# Tuning a minibinder against a phage virion morphogenesis protein

The target is a phage virion morphogenesis protein from a Planctomycetaceae bacterium.

Target sequence: MLNIQLDDQITPRLRELLNAELPAARARMTSELLLDTLQRTRDRNPVRTGRSRAGWDTAQAEATTIDSTTTTEKQGTNTVPYIACLEYGTSRMRPVAMLRRALAEVRQHIAKFFRLS

Starting binder: MSLMIRIRTTEEFYKFVIRKLENGEEISEEELVERMGITAIVIDEDGEEHEYILLPPKEEEENQ

Folding the sequences together gives this model.
């Protein structure tokens, strides 16, 4: 077993983990979580409002990523004018809550996204 | 009107790594992944944010 010394002498394996493998895994998991969430949201979006449902396809295709040293964010947007009304409802309409329900499903299955490869 | 969802993954594993190295301990890859926190943020047209914690990061121990 090698003795541990100053920070600038960390093992090649640990260097690879910190500088390459963990950042890559973080980026992959963030992207997979977003895309899976958007797909589940799409599946729950009412079919008769096909424009709003297709907006989730666009959100997946145009997703953007922002990285920093400790944080990775990936985001998608549905720009259909009434999408928030479907999600949250109005005084005249019950919420469909397709995104909130998709998130609950992803949370229940979060373990499948934990992979280094 | 729009609806944005943002998945945010955050980690703070350097303290954990340094502690393991100082103690001469092996580092499990699973332990490093466990230091990741995952949050979903839903943002509507009015800028209202709805936050959903998907996975809280495993905290550093606070032992004496």
């Amino acid at each position: 077993m090698l003795n541990i010394q100053l920070d600038d002498q960390i093992t090649p394996r640990l260097r690879e983990l910190l500088n390459a493998e963990l950042p890559a895994a973080r980026a992959r998991m963030t992207s997979e979580l977003l895309l899976d969430t958007l797909q589940r949201t799409r599946d729950r979006n009412p079919v008769r409002t096909g424009r709003s449902r297709a907006g989730w396809d666009t959100a997946q295709a145009e997703a953007t990523t922002i990285d920093s040293t400790t944080t990775t964010e990936k985001q998608g947007t549905n720009t259909v004018p009434y999408i928030a009304c479907l999600e949250y409802g109005t005084s005249r309409m019950r919420p469909v809550a397709m995104l909130r329900r998709a998130l609950a499903e992803v949370r229940q299955h979060i373990a499948k996204f934990f992979r280094l490869s | 009107m729009s609806l944005m969802i943002r998945i945010r993954t955050t980690e703070e594993f350097y303290k954990f790594v340094i502690r393991k190295l100082e103690n001469g301990e092996e580092i499990s890859e699973e332990e490093l992944v466990e230091r990741m926190g995952i949050t979903a943020i839903v943002i509507d047209e009015d800028g209202e944010e709805h936050e959903y914690i998907l996975l809280p990061p495993k905290e550093e121990e606070e032992n004496q």

Every structure here, and every gain, loss or tie, is a computational estimate rather than a measurement.

## 1. L3->M

L3, in the binder's first strand, touches target W56, I83, E87 and Y88 and forms a backbone hydrogen bond with N78. Is a more flexible methionine useful here?

Result: The mutant scores about level with the starting design, which remains the parent. M3 keeps the backbone bond and exchanges target W56 for A84, so either greasy side chain seems acceptable.

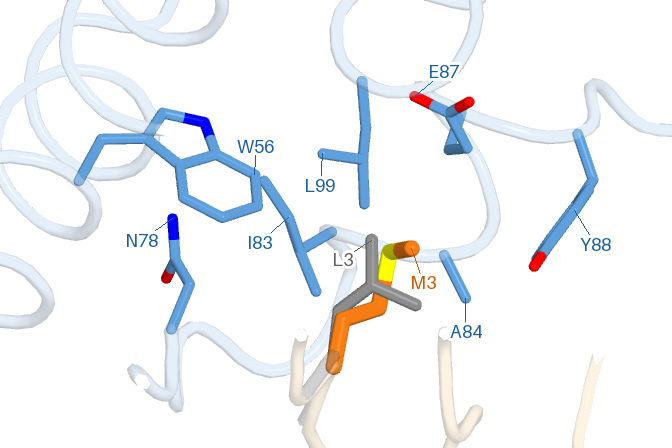
L3->M near target W56, I83, A84 and Y88, with the old side chain gray, the new one orange and target residues blue. Here and below, any dashes link polar atoms that lie close in one sampled model; some don't hold up in repeat predictions, and the text doesn't count them.

## 2. E22->K

E22, in the binder's first helix, has no lasting contact with the target. Can reversing its charge matter?

Result: The mutation is computed to be favorable, and the mutant becomes the parent. K22 makes no lasting contact either, and binder M36 leaves target R26. The contacts do not explain the gain.

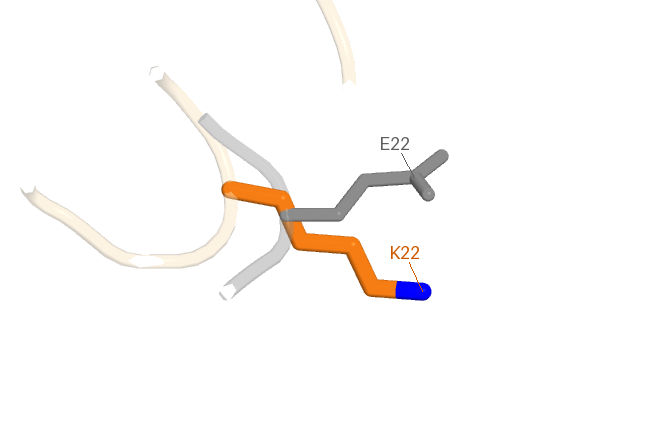
E22->K, with the old binder overlaid on the new pose and no target residue near enough to draw.

## 3. I5->P

Binder I5 rests against target L34, L38, L99 and L103, and its backbone bonds to G76. How does proline fare in this strand?

Result: The mutant is predicted to bind worse. P5 retains a backbone bond to target G76 and touches W56 and L99, but loses the other leucines. Proline probably fills this hydrophobic patch poorly, and it lacks the amide hydrogen that strands use for pairing.

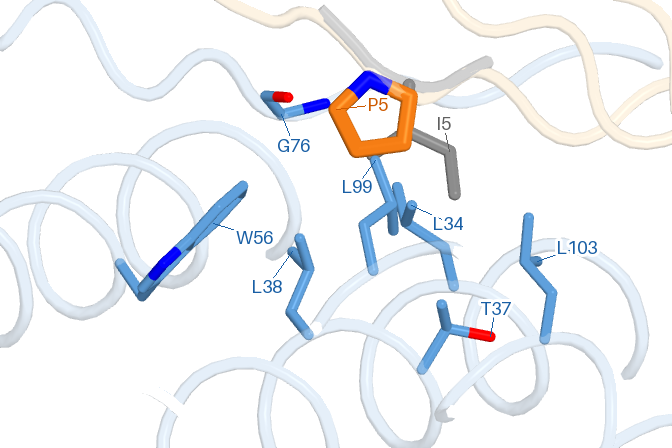
I5->P among target L34, L38, W56, L99 and L103.

## 4. I7->V

Binder I7 meets target T30, L33 and L34 while pairing with the backbone of K74. Does one methyl group make a difference?

Result: By the score, the mutant is inferior. V7 keeps the same partners, but binder T9 loses its hydrogen bond to target T30, and binder E11 its backbone bond to T70. Looser packing may unsettle the strand farther along.

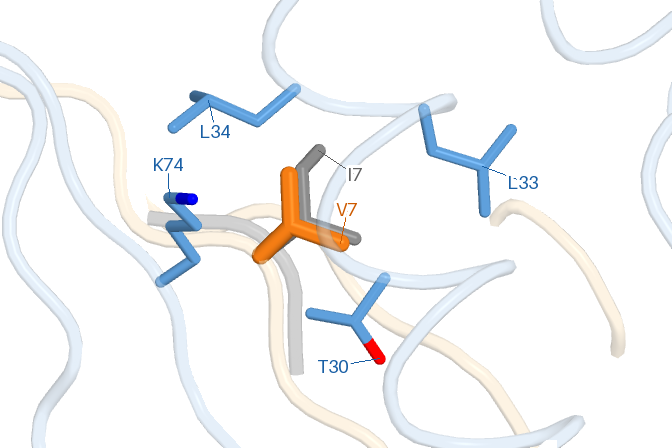
I7->V beside target T30, L33, L34 and K74.

## 5. R6->D

Binder R6 forms a salt bridge with target E73 and a hydrogen bond with Q75. What happens with an acid in its place?

Result: The change is computed to be unfavorable. Both interactions vanish, and D6 puts a negative charge close to target E73, making repulsion a likely contributor.

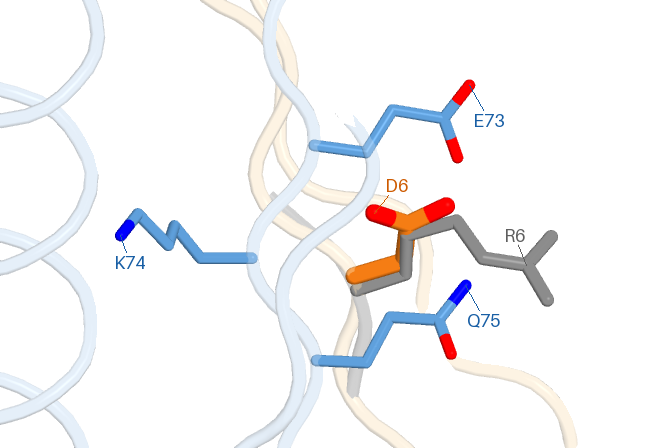
R6->D next to target E73, K74 and Q75.

## 6. R8->K

Binder R8 also forms a salt bridge with target E73. Can lysine do the same job?

Result: Predicted binding is worse. K8 still touches target E73, but the bridge is gone. Arginine's longer reach and broader charged tip may suit this spacing.

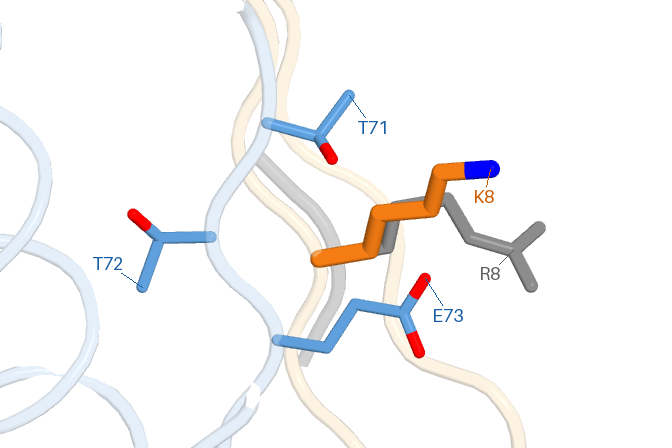
R8->K opposite target T71, T72 and E73.

## 7. R8->N and E29->D

Binder R8 bridges to target E73. E29, in the binder's second helix, touches target F114, R115 and L116 and hydrogen-bonds to the L116 backbone. Will shorter side chains serve?

Result: This mutant is inferior to the parent by the score. Neutral N8 loses the salt bridge, while D29 reaches only target F114. Either loss could be responsible.

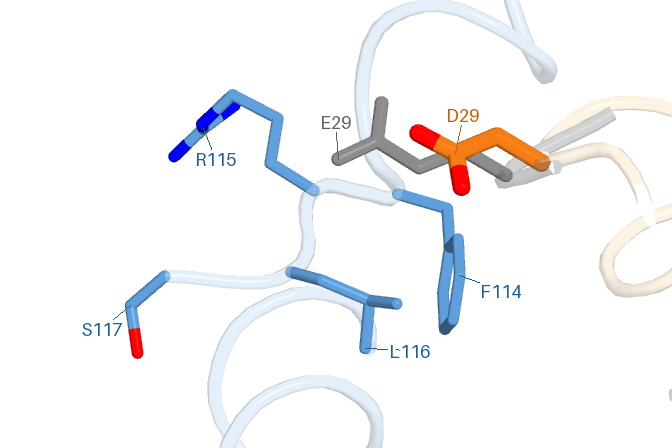
E29->D near target F114, R115 and L116.

## 8. I18->V

I18, in the binder's first helix, touches target L14. What does trimming it to valine do?

Result: The mutant is predicted to bind far worse. V18 has no persistent target contact. Binder V17 also leaves target L18, and binder E11 loses its salt bridge with R26. The extra methyl may help seat the whole helix.

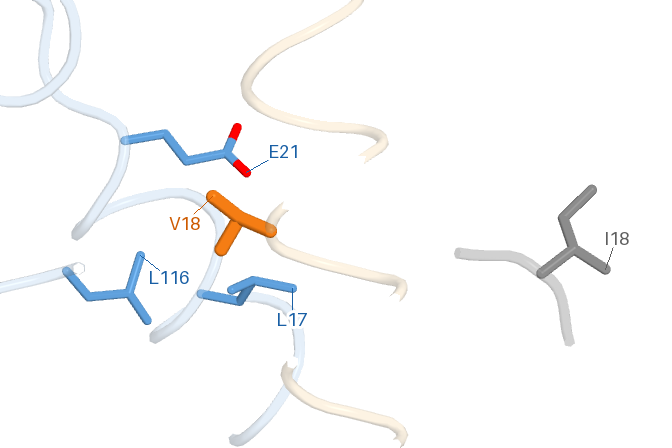
I18->V near target L17, E21 and L116, with the old binder overlaid on the new pose.

## 9. T9->F and V33->R

Binder T9 touches target R26, hydrogen-bonds to T30 and pairs with the T72 backbone. Binder V33 contacts target F114. How are two bulkier residues received?

Result: The pair is computed to be strongly unfavorable. F9 lies against target R26 and M29 and gains a backbone bond to R26, but gives up T30 and T72. R33 only grazes target A111. Disturbed strand pairing and a charge on a greasy surface are both plausible causes.

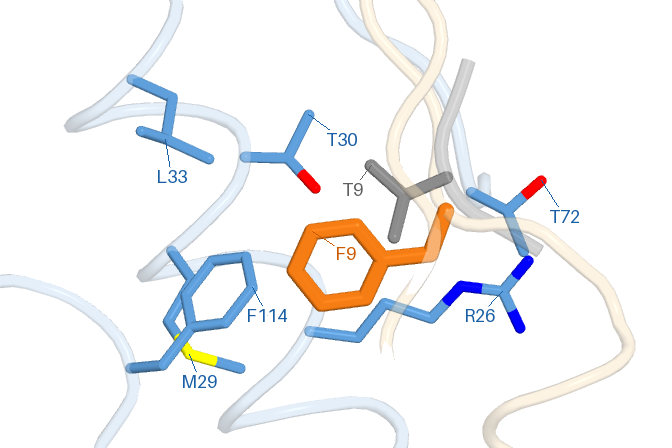
T9->F among target R26, M29, T30 and T72.

## 10. Y14->V

Y14, in the binder's first helix, leans on target L18. Is the aromatic ring needed?

Result: The valine mutant is superior by the score and becomes the parent. V14 still touches target L18, while binder I53 loses a backbone bond to R107. A compact side chain evidently suffices, though the contacts leave the improvement unexplained.

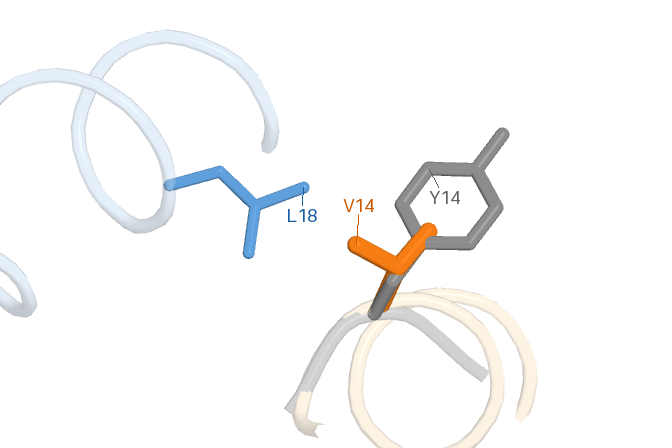
Y14->V beside target L18.

## 11. R8->K

In the parent carrying K22 and V14, R8 still bridges to target E73. How does lysine do in this setting?

Result: The mutation is again computed to be unfavorable. K8 touches target T71 and E73 without a salt bridge, and binder I18 slips off target L14. Either may contribute.

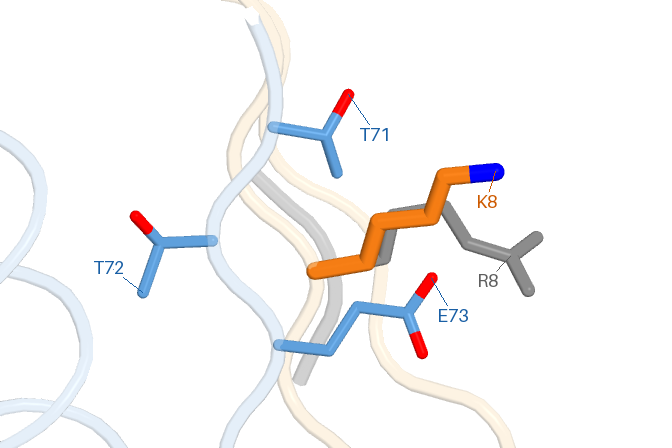
R8->K alongside target T71, T72 and E73.

## 12. E11->D and V33->L

Binder E11 forms a salt bridge with target R26 and a backbone bond with T70, while binder V33 touches target F114. What follows from shortening one and lengthening the other?

Result: The mutant is predicted to bind better and takes over as parent. D11 keeps both bonds, L33 reaches target A111 as well as F114, and binder I53 regains its bond to R107. Fuller hydrophobic packing may help, but neither mutation is tested alone.

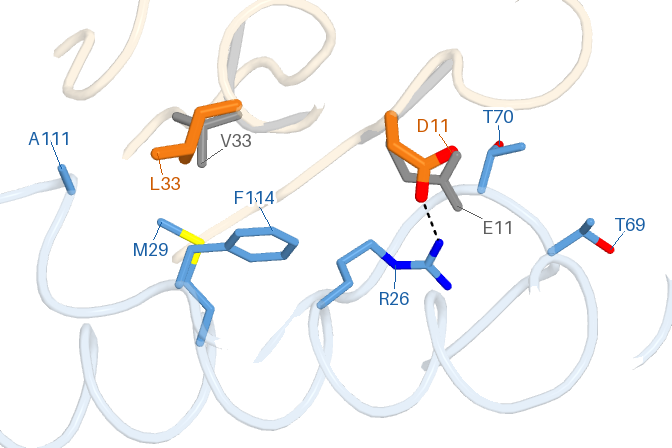
E11->D and V33->L with target R26, T70, A111 and F114.

## 13. V14->Y and Y52->E

Binder V14 touches target L18. Y52, in the binder's third strand, lies against target R100 and L103. What if tyrosine returns at 14 and an acid replaces it at 52?

Result: The score rates this mutant inferior. Y14 keeps target L18, and E52 trades its packing for a salt bridge with target R107. The lost packing may matter, but the mutant also undoes a favorable mutation, so the blame cannot be assigned.

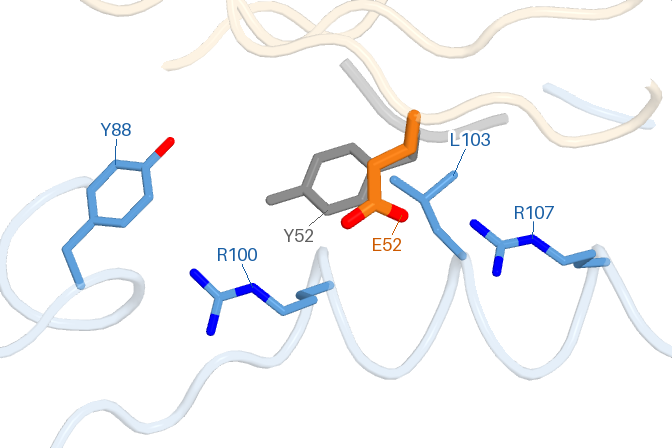
Y52->E near target R100, L103 and R107.

## 14. F13->D

F13, in the binder's first helix, contacts target L22. Can a small charged residue stand in?

Result: The change is computed to be unfavorable. D13 finds no stable partner, the binder shifts, and its V17 leaves target L18. Aspartate is probably a poor match for this leucine-rich surface.

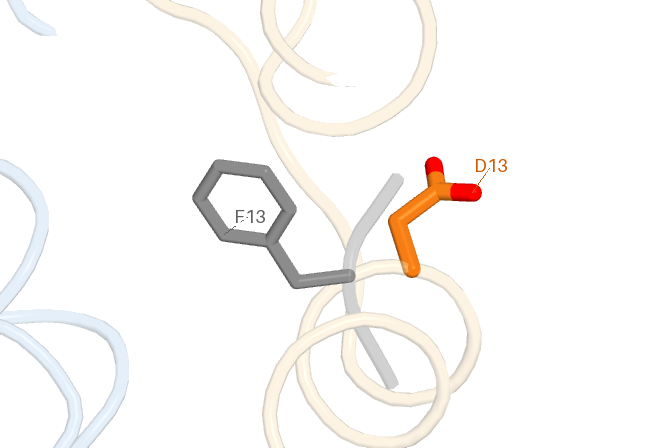
F13->D, with the old binder overlaid on the new pose and no target residue within drawing range.

## 15. R8->K

The parent now also has D11 and L33, and its R8 retains the bridge to target E73. What does lysine do here?

Result: The score is essentially unchanged, and the parent stays. K8 touches target T71 and E73 with no salt bridge, so the bridge's value appears to depend on the rest of the binder.

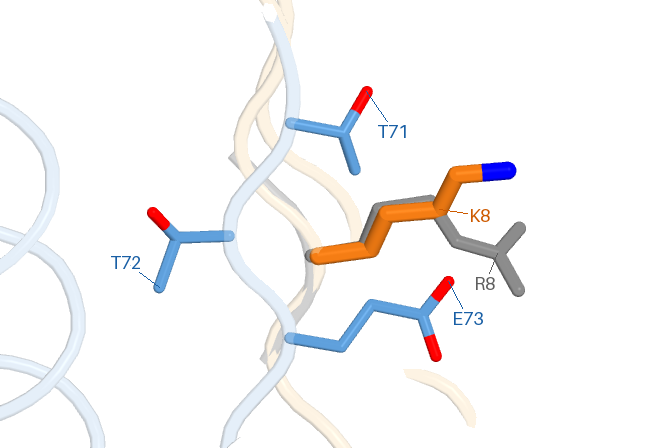
R8->K facing target T71, T72 and E73.

## 16. L3->F and I7->R

Binder L3 touches target I83, A84 and E87, and binder I7 touches T30, L33 and L34. Their backbones pair with target N78 and K74, respectively. Can the strand accommodate a ring and a charge?

Result: Predicted binding is far worse. The strand slides by two residues: F3 takes the former place of I5 at target G76, and R7 pairs with T72. Keeping arginine out of a hydrophobic site may drive the slip, though the two mutations are not separated.

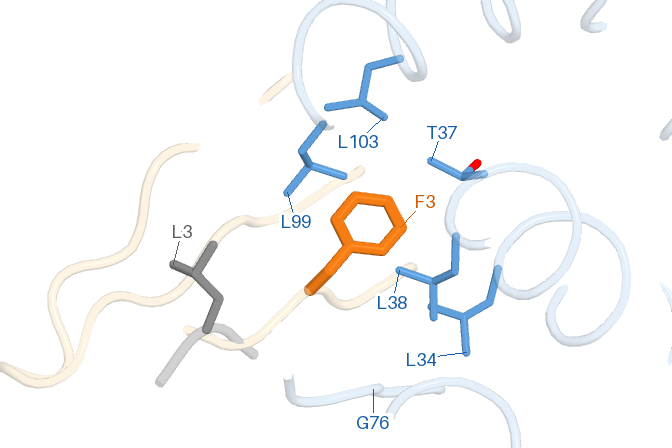
L3->F among target L34, L38, G76, L99 and L103, with the old binder overlaid on the new pose.

## 17. V42->L

V42, in the binder's second strand, touches target L99. Does a larger hydrophobic residue change anything?

Result: The effect is computed to be neutral, so V42 stays. L42 meets the same target leucine, and its extra bulk seems to add little.

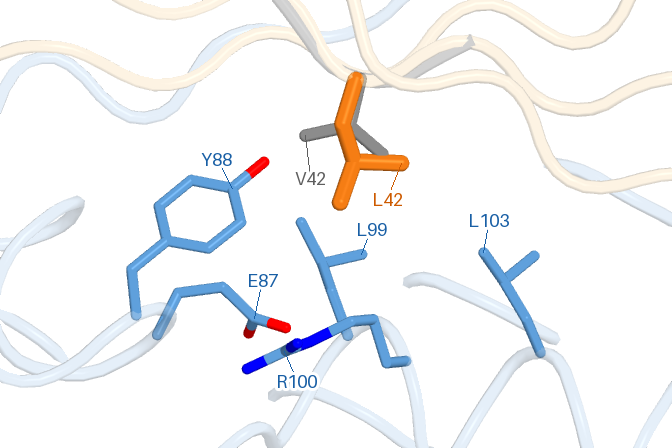
V42->L near target Y88, L99 and L103.

## 18. M36->D and L55->M

In the binder's second and third strands, M36 touches target R26 and F114, and L55 touches I110. How do aspartate and methionine compare?

Result: The mutant is far inferior by the score. M55 keeps target I110, but D36 has no lasting contact and the binder moves. Losing the nonpolar packing at 36 is the likelier cause, although that mutation is not isolated.

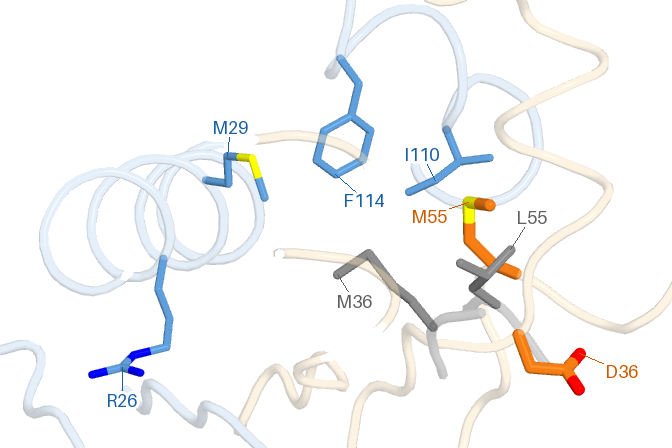
M36->D and L55->M with target R26, M29, I110 and F114.

## 19. H50->Y

H50, in the binder's third strand, rests on target Y88. What does a larger ring bring?

Result: Mutant and parent score about the same, and H50 is retained. Y50 also contacts target Y88, suggesting that either ring serves.

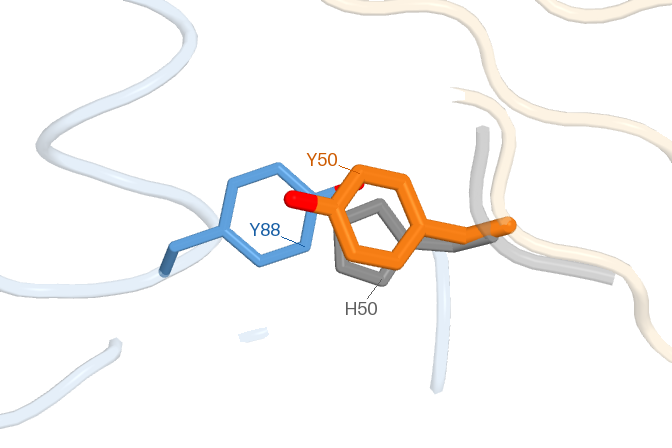
H50->Y beside target Y88.

## What the predictions favor

The best design is mutant 12, carrying E11->D, Y14->V, E22->K and V33->L. It is far superior to the start by the score, and its interface is predicted with confidence.

Final binder: MSLMIRIRTTDEFVKFVIRKLKNGEEISEEELLERMGITAIVIDEDGEEHEYILLPPKEEEENQ

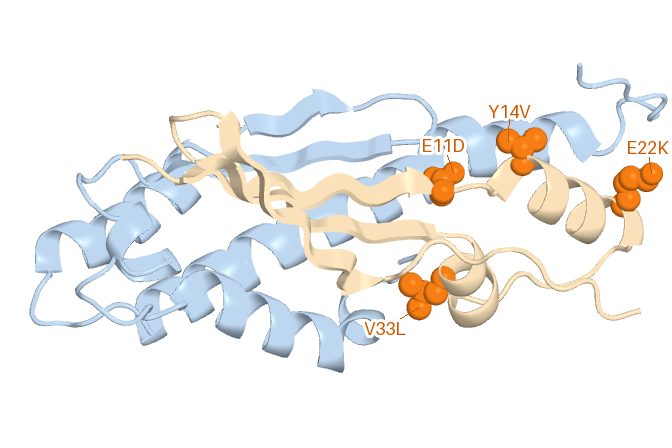
The final complex, with the target pale blue, the binder pale orange and side chains that differ from the start as orange spheres.

The predictions favor a first strand paired in register with target T70 to N78. Along it, the binder does well with leucine or methionine at 3, isoleucine at 5 and 7, threonine at 9, and an acid at 11 facing target R26. Arginine suits 6 and 8 near target E73, although lysine at 8 ties in one parent.

Hydrophobic packing supplies much of the rest. Binder F13, V14 and I18 cover target L22, L18 and L14, while binder L33 and M36 meet target F114, and binder Y52 lies on L103. Lysine is favored at binder 22 for unclear reasons, and positions 42 and 50 tolerate similar residues.

The changes to avoid are proline at 5, valine at 7 or 18, and aspartate at 6 or 13. Charges at 7, 33, 36 and 52 are also suspect, though each appears only in a double mutant.